Mutating a nanobody against a bacterial glyoxalase

The surface that this nanobody covers is a patchwork of loops, with parts of helices and strands among them. It belongs to a glyoxalase from the Terrabacteria group, and the sequence shown may be just one domain of that protein.

Target sequence: MHRPRIQHVSIPRPPGPASADQARAFFTGVLGLPEKPVPASIASLDLVWFDVGDGTELHLFSEEPRDDSSGRHLCLEVDELDAVRARLVEAGYAPWDTTPIHNRPRFFCRDPFGNTIEYTTILGSYV

Starting nanobody: DVQLQASGGGSVQAGGSLRLSCVASQNISSNAMWGWYRQVPGSQRERVALIQGKFAVYAGSVEGRFTISRDNAKNSIYLQMNNLKPEDSAVYYCRAQGRHSYWGQGTQVTVSS

Co-folded model of the target and the binder:
């Protein structure tokens, strides 16, 4: 049996075309993720999909936002961590640091909708 | 520690306007994330608006009627609420988010038909 793989992660955005445009501006415009077409069978569900690489996807489903004080987050592995941080700051976002992990420099930053995203570069074993 | 003070609530007839204010006790980075939330007793708290940098996001129920803004020099955010409806009646709370999350005291908005 092969290990299961994460095929996608789904996070919320407010309903409507304004937030869909904001999702594109952020995930494609700032982070460089290509947009993917939503399947015709669910096209009416107000979705925006992005390619995260290696067959993995990020889905922005429509849902009215709730309290976002949770520590729930996804983590994006990136090649040039400092460059991603600089792009986020230049675009007006506020990355923050937390407890370091050996060989995994990292920071957190929220997307336009308040979802928490971690960014890391893997440099080697953390032990 | 950051303390938030929300104000500007009150009673208004449907179709009217109100402007809420929220003041922080310390300087807040221009890149900090601020929000307005509302709650009717017995219901879940709903996020109404969020502002981070130059980006603002609204709940679908208030899009086009409410505008969130910030004044970094005054450590403040505002919520301009136009064309108010009875369903907008709630206690409104402000929030500042960074590494930690801070909440203001609520301010009551009551919209009569």
């Amino acid at each position: 049996m092969h290990r299961p793989r994460i095929q996608h992660v789904s996070i919320p955005r407010p309903p409507g075309p304004a937030s869909a445009d904001q999702a594109r501006a952020f995930f494609t415009g700032v982070l460089g993720l290509p947009e993917k077409p939503v399947p015709a069978s669910i096209a009416s569900l107000d979705l925006v999909w992005f390619d995260v690489g290696d067959g993995t996807e990020l889905h922005l489903f429509s849902e009215e936002p709730r309290d976002d004080s949770s520590g729930r987050h996804l983590c994006l592995e990136v090649d040039e961590l400092d460059a991603v941080r600089a792009r986020l700051v230049e675009a007006g976002y506020a990355p923050w640091d937390t407890t370091p992990i050996h060989n995994r420099p990292r920071f957190f930053c929220r997307d336009p909708f308040g979802n928490t995203i971690e960014y890391t570069t893997i440099l080697g074993s953390y032990v | 520690d950051v303390q938030l003070q929300a104000s500007g609530g009150g009673s208004v007839q449907a179709g009217g306007s109100l402007r809420l204010s929220c003041v922080a006790s310390q300087n807040i980075s221009s890149n900090a994330m601020w929000g307005w939330y509302r709650q009717v007793p017995g219901s879940q708290r709903e996020r109404v608006a969020l502002i981070q940098g130059k980006f603002a996001v609204y709940a679908g129920s208030v899009e086009g009627r409410f505008t969130i803004s910030r004044d970094n020099a005054k450590n403040s955010i505002y919520l301009q609420m136009n064309n108010l409806k009875p369903e907008d009646s709630a206690v409104y709370y402000c929030r500042a988010q960074g590494r930690h999350s801070y909440w203001g005291q609520g301010t009551q908005v009551t919209v009569s038909s």

Residues are numbered sequentially along each chain, without an antibody numbering scheme. All structures and binding effects here are model predictions, not experimental findings. Each candidate is made from the current lead, the best design so far, and compared with it. The starting nanobody is the first lead, and the model cannot place it on the target with confidence.

1. What happens with F to L at position 55, in the binder's CDR2 loop? The candidate is a poorer predicted binder. Leucine stays hydrophobic but gives up the flat aromatic ring. Neither version has a reliable placement, so no contact explains the drop, and F55 stays.

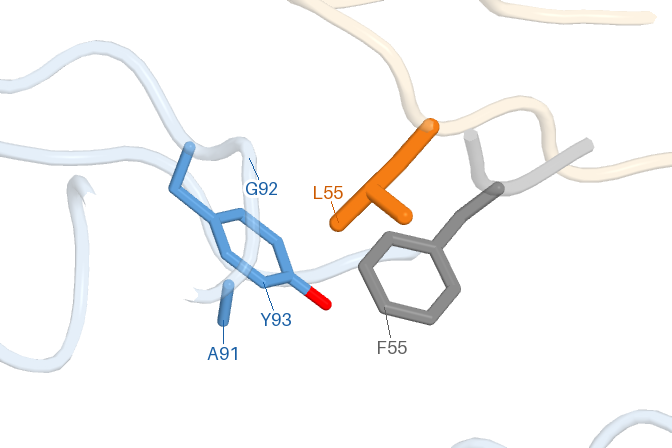
F to L at position 55 near target A91, G92 and Y93, with the old side chain gray, the new one orange and target residues blue. Each close-up shows one of several predicted models, with close polar atoms joined by dashes; the text counts only contacts that most of the models share.

2. How does Q to D at position 52, also in CDR2, fare? The modelled interface deteriorates. Aspartate shortens the side chain and replaces a neutral amide with a negative charge. With the placement still uncertain, neither difference can be singled out.

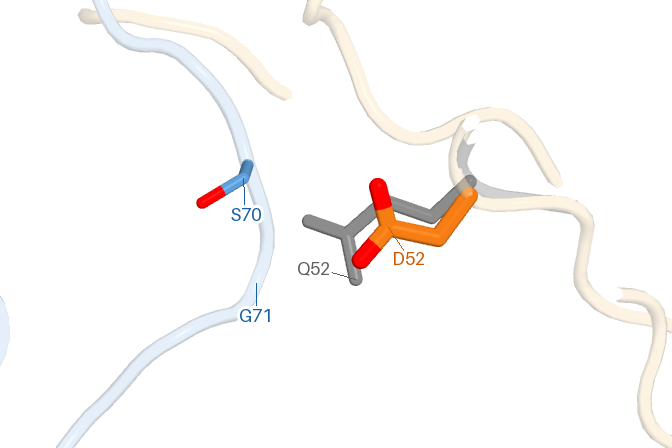
Q to D at position 52 with target S70 and G71, the old binder laid onto the new pose.

3. What about Q in place of R at position 99, in CDR3? This gives a poorer predicted binder. Glutamine can still form hydrogen bonds, but it lacks arginine's reach and positive charge. There are no dependable contacts to compare.

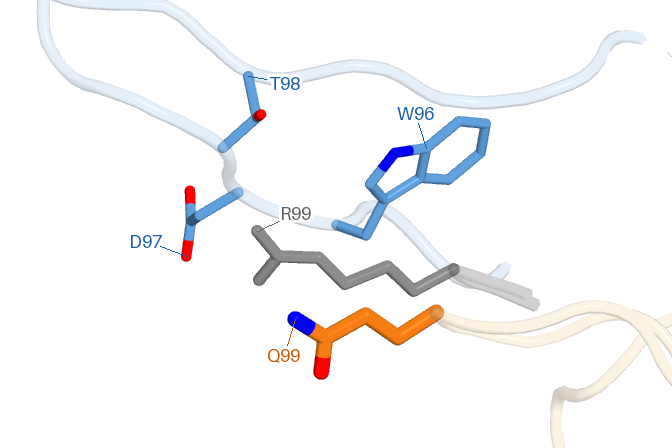
R to Q at position 99 with target W96, D97 and T98.

4. How does the same site respond to R to H at position 99? The modelled interface deteriorates here too. Histidine offers a compact, mostly uncharged ring, and the binding geometry remains unresolved.

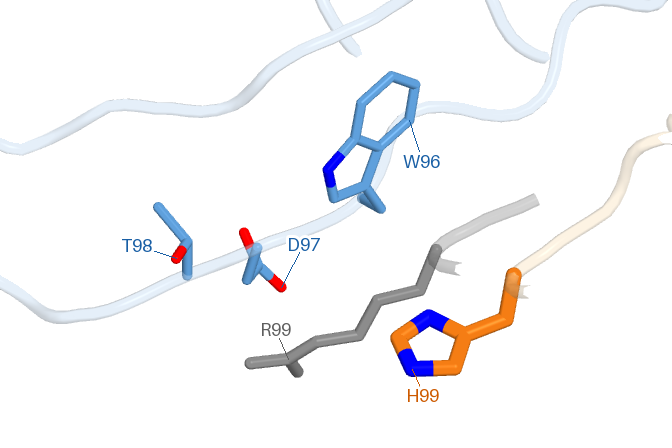
R to H at position 99 near target W96, D97 and T98.

5. And R to L at position 99? The result is a poorer predicted binder, again without a trustworthy placement. An amide, a ring and a hydrophobic chain have all fallen short, which suggests that arginine's length or charge matters. The lead keeps R99.

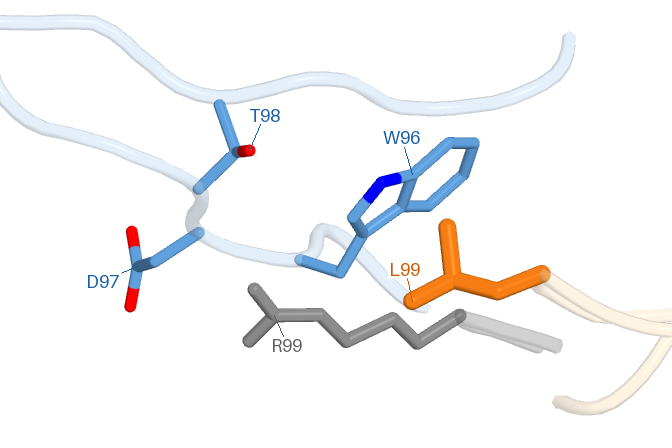
R to L at position 99 beside target W96, D97 and T98.

6. What follows from Y to R at position 58, in CDR2? Predicted binding is poorer. An aromatic ring becomes a flexible, charged chain, but the model is too unsure of either complex to show why that hurts.

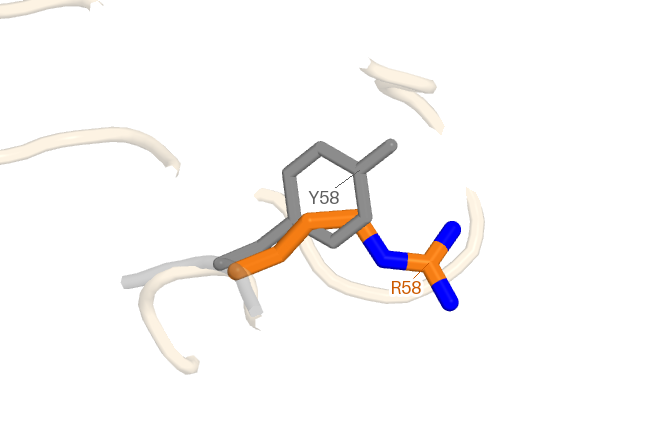
Y to R at position 58, with no target residue close enough to be drawn.

7. What does A to M at position 56, in CDR2, do? The modelled interface is essentially unchanged in quality. The longer hydrophobic side chain does not settle the nanobody into a clear position, and A56 is retained.

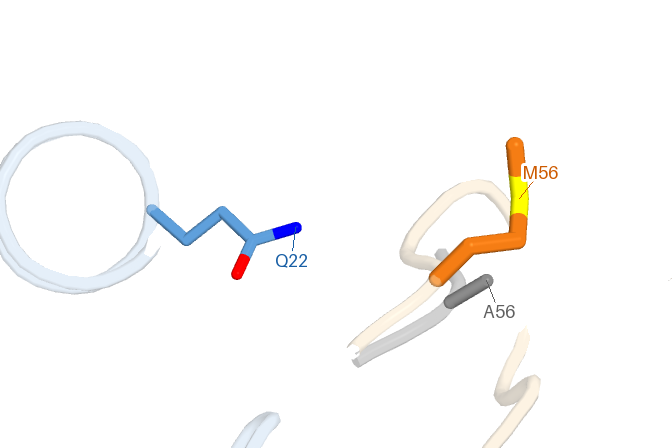
A to M at position 56 with target Q22.

8. How does L to M at position 50, in CDR2, turn out? The candidate is a poorer predicted binder. Methionine is similar in size to leucine but unbranched and more flexible. Both placements are uncertain, so the cause stays open.

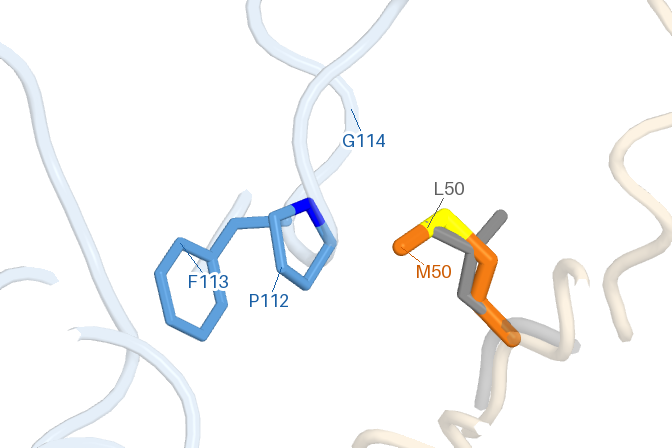
L to M at position 50 with target P112, F113 and G114.

9. What comes of Q to N at position 52? The modelled interface improves, and the nanobody now has a credible placement. Binder N52 rests against target Y93 and P112 and forms a hydrogen bond with the backbone of target D111. Glutamine has the same amide on a longer chain, while aspartate has the same length but is charged and cannot normally donate a hydrogen bond. A short, neutral amide therefore seems to suit this spot. This candidate becomes the current lead.

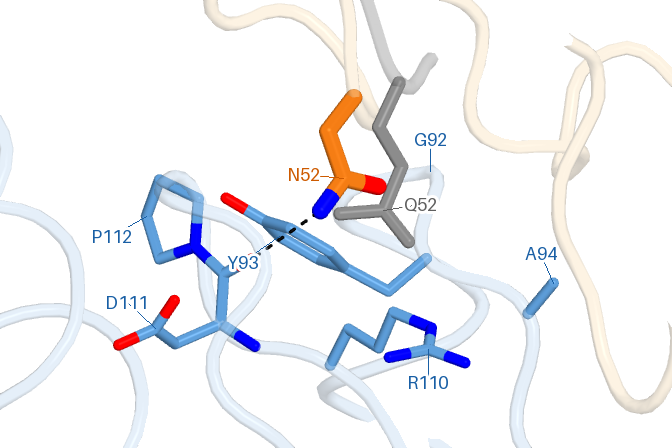
Q to N at position 52 with target residues including Y93, D111 and P112.

10. What is the effect of G to T at position 98, in CDR3? It yields a better predicted binder. Binder G98 only grazed target W96 and R110, whereas T98 hydrogen bonds to R110 through its own backbone. Binder R99 also gains a hydrogen bond to the backbone of target D97. Since neither bond uses the threonine side chain, the benefit may come from restricting a flexible loop to a useful shape. T98 joins N52 in the lead.

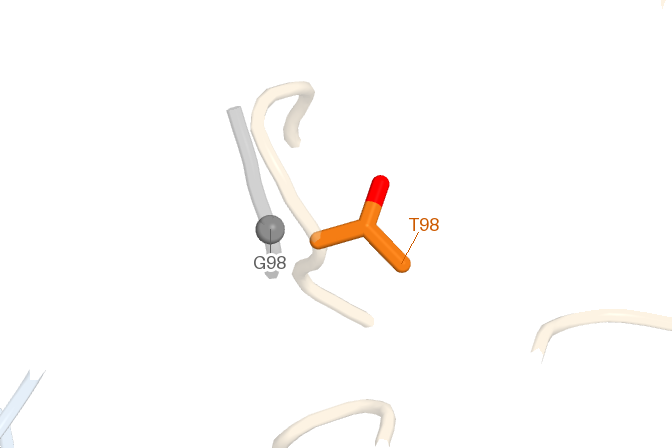
G to T at position 98, with no target residue near enough to be drawn.

11. What happens with V to T at position 57, in CDR2? The modelled interface improves greatly. Threonine has nearly the shape of valine, with a hydroxyl replacing a methyl, and both lie against target P14 and F113. The differences appear elsewhere: binder N31 gains a hydrogen bond to the backbone of target V89, binder Q97 meets target R110, and binder F55 leaves target Y93. The nanobody may be seating itself a little differently, though the local contacts do not explain so large a gain. T57 is carried forward.

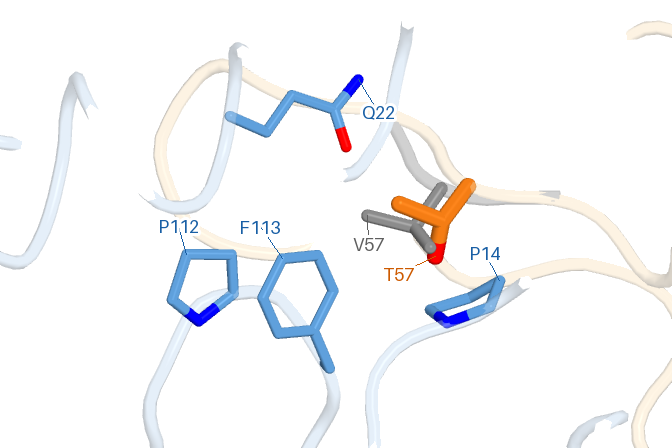
V to T at position 57 with target P14, Q22, P112 and F113.

12. How does G to Y at position 53, in CDR2, fare? The candidate is a far poorer predicted binder. Binder G53 just brushes target A91, G92 and Y93, and with tyrosine the model no longer finds a reliable placement. There may be no room for a side chain, or the loop may need a backbone shape that favors glycine. The lead keeps G53.

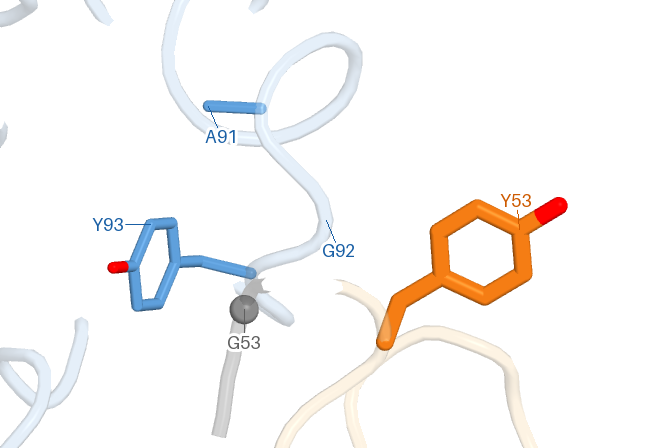
G to Y at position 53 with target A91, G92 and Y93, the variant laid onto the earlier design's pose.

13. What about N to R at position 31, in CDR1? Predicted binding is about the same. Both residues touch target G92, Y93 and A94 and hydrogen bond to the backbone of Y93. Arginine loses asparagine's hydrogen bond to the backbone of target V89 but leans against that residue instead, perhaps an even trade. N31 remains.

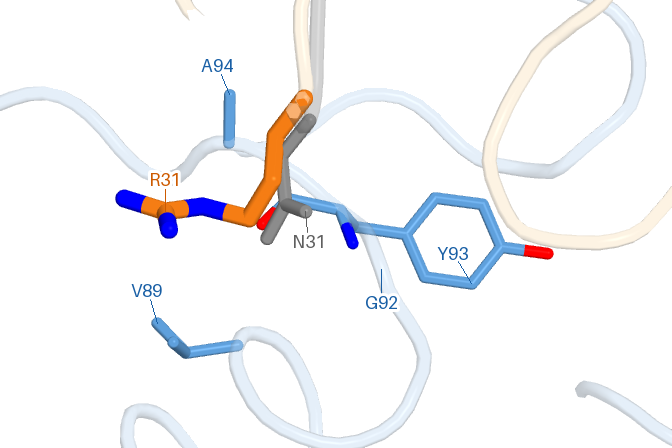
N to R at position 31 with target V89, G92, Y93 and A94.

14. What does G to A at position 53 do? The modelled interface deteriorates sharply. Binder A53 and K54 now press against target G92, and binder Q44 and R47 gain hydrogen bonds to target R66 and P65, respectively. Meanwhile binder N31 loses its bond to target V89, binder M33 leaves target G114, and binder N52 leaves target Y93. New contacts need not make up for displaced ones. With even a methyl group this costly, the site appears to need glycine's small size or backbone freedom, and G53 stays.

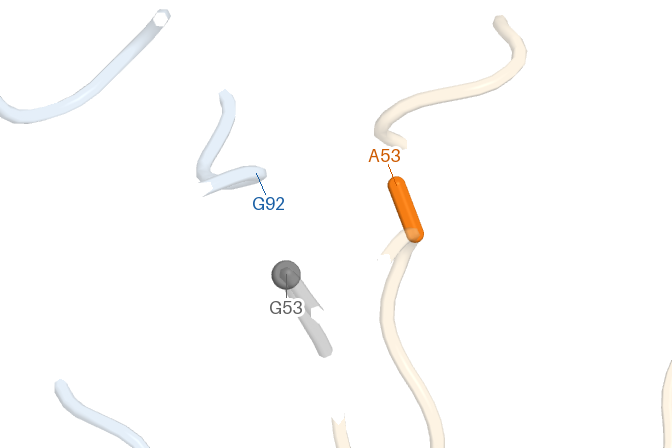
G to A at position 53 with target G92, the old binder laid onto the new pose.

15. How does F to T at position 55 compare? The modelled interface holds roughly level. Binder F55 lies against target Q22, A25 and P112. The smaller threonine keeps Q22 and P112 but not A25, and binder K54 loses touch with target A91. The ring thus seems dispensable, but with no clear gain the lead retains it.

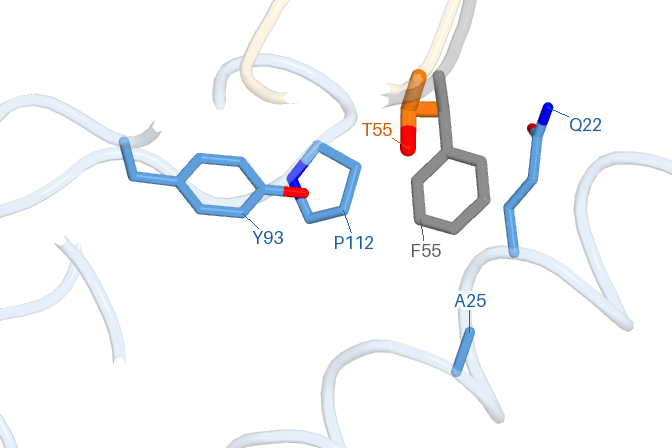
F to T at position 55 with target Q22, A25, Y93 and P112.

16. And F to V at position 55? This is a much poorer predicted binder, and the nanobody shifts on the target. Binder V55 keeps target P112 but trades Q22 and A25 for Y93. Binder N31 loses its hydrogen bonds to target V89 and Y93 and its contact with G92, meeting W96 instead. Binder N52 and K54 gain hydrogen bonds to the backbones of target R110 and G92, respectively. Size alone cannot explain this, since threonine is tolerated. Both aliphatic replacements, leucine earlier and valine here, fare worse, but the contacts do not establish why. F55 stays.

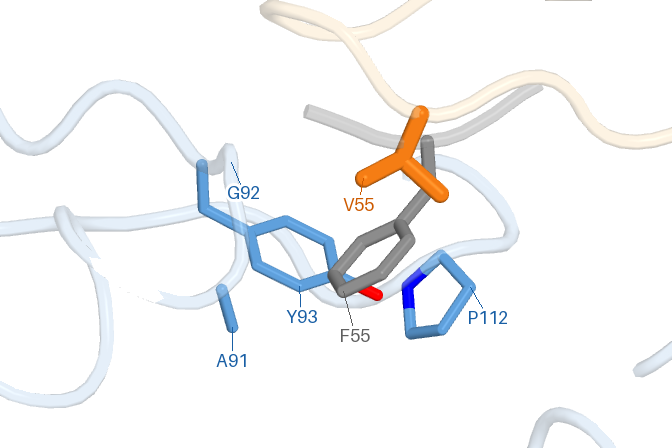
F to V at position 55 with target A91, G92, Y93 and P112, the old binder laid onto the new pose.

The best design overall combines Q to N at position 52, V to T at position 57 and G to T at position 98. It is a far better predicted binder than the start, with a confidently modelled interface.

Final nanobody: DVQLQASGGGSVQAGGSLRLSCVASQNISSNAMWGWYRQVPGSQRERVALINGKFATYAGSVEGRFTISRDNAKNSIYLQMNNLKPEDSAVYYCRAQTRHSYWGQGTQVTVSS

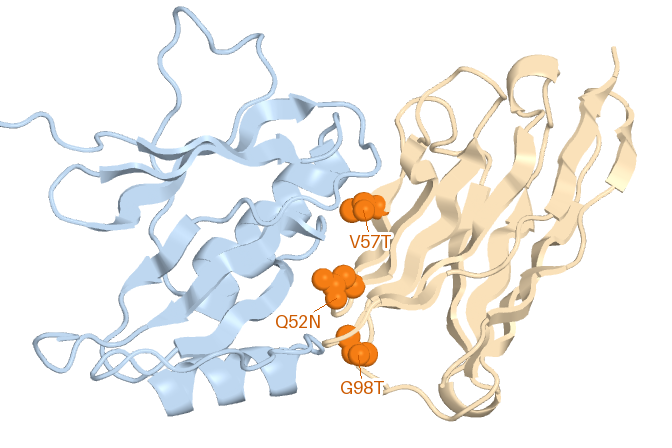
The final complex, with the target pale blue, the binder pale orange and the side chains that differ from the start as orange spheres.

The predictions favor a binder that hydrogen bonds to the target's backbone while covering nearby prolines and aromatic residues. In CDR2, that means a short, neutral amide at position 52 for target D111, threonine at 57 against target P14 and F113, leucine at 50 against F113, and phenylalanine or threonine at 55 beside target Q22 and P112. In CDR1, asparagine or arginine at 31 can bond to the backbone of target Y93. In CDR3, the predictions prefer threonine at 98, whose backbone engages target R110, and arginine at 99, which reaches target W96 and D97. Binder R45 and R95 also form salt bridges with target D67, which binder Y37 and W103 flank, although no mutation tests these.

Above all, the predictions favor keeping glycine at binder position 53 and avoiding valine at 55. On the less certain evidence of the starting design, they also disfavor aspartate at 52, leucine at 55, methionine at 50, arginine at 58, and glutamine, histidine or leucine at 99.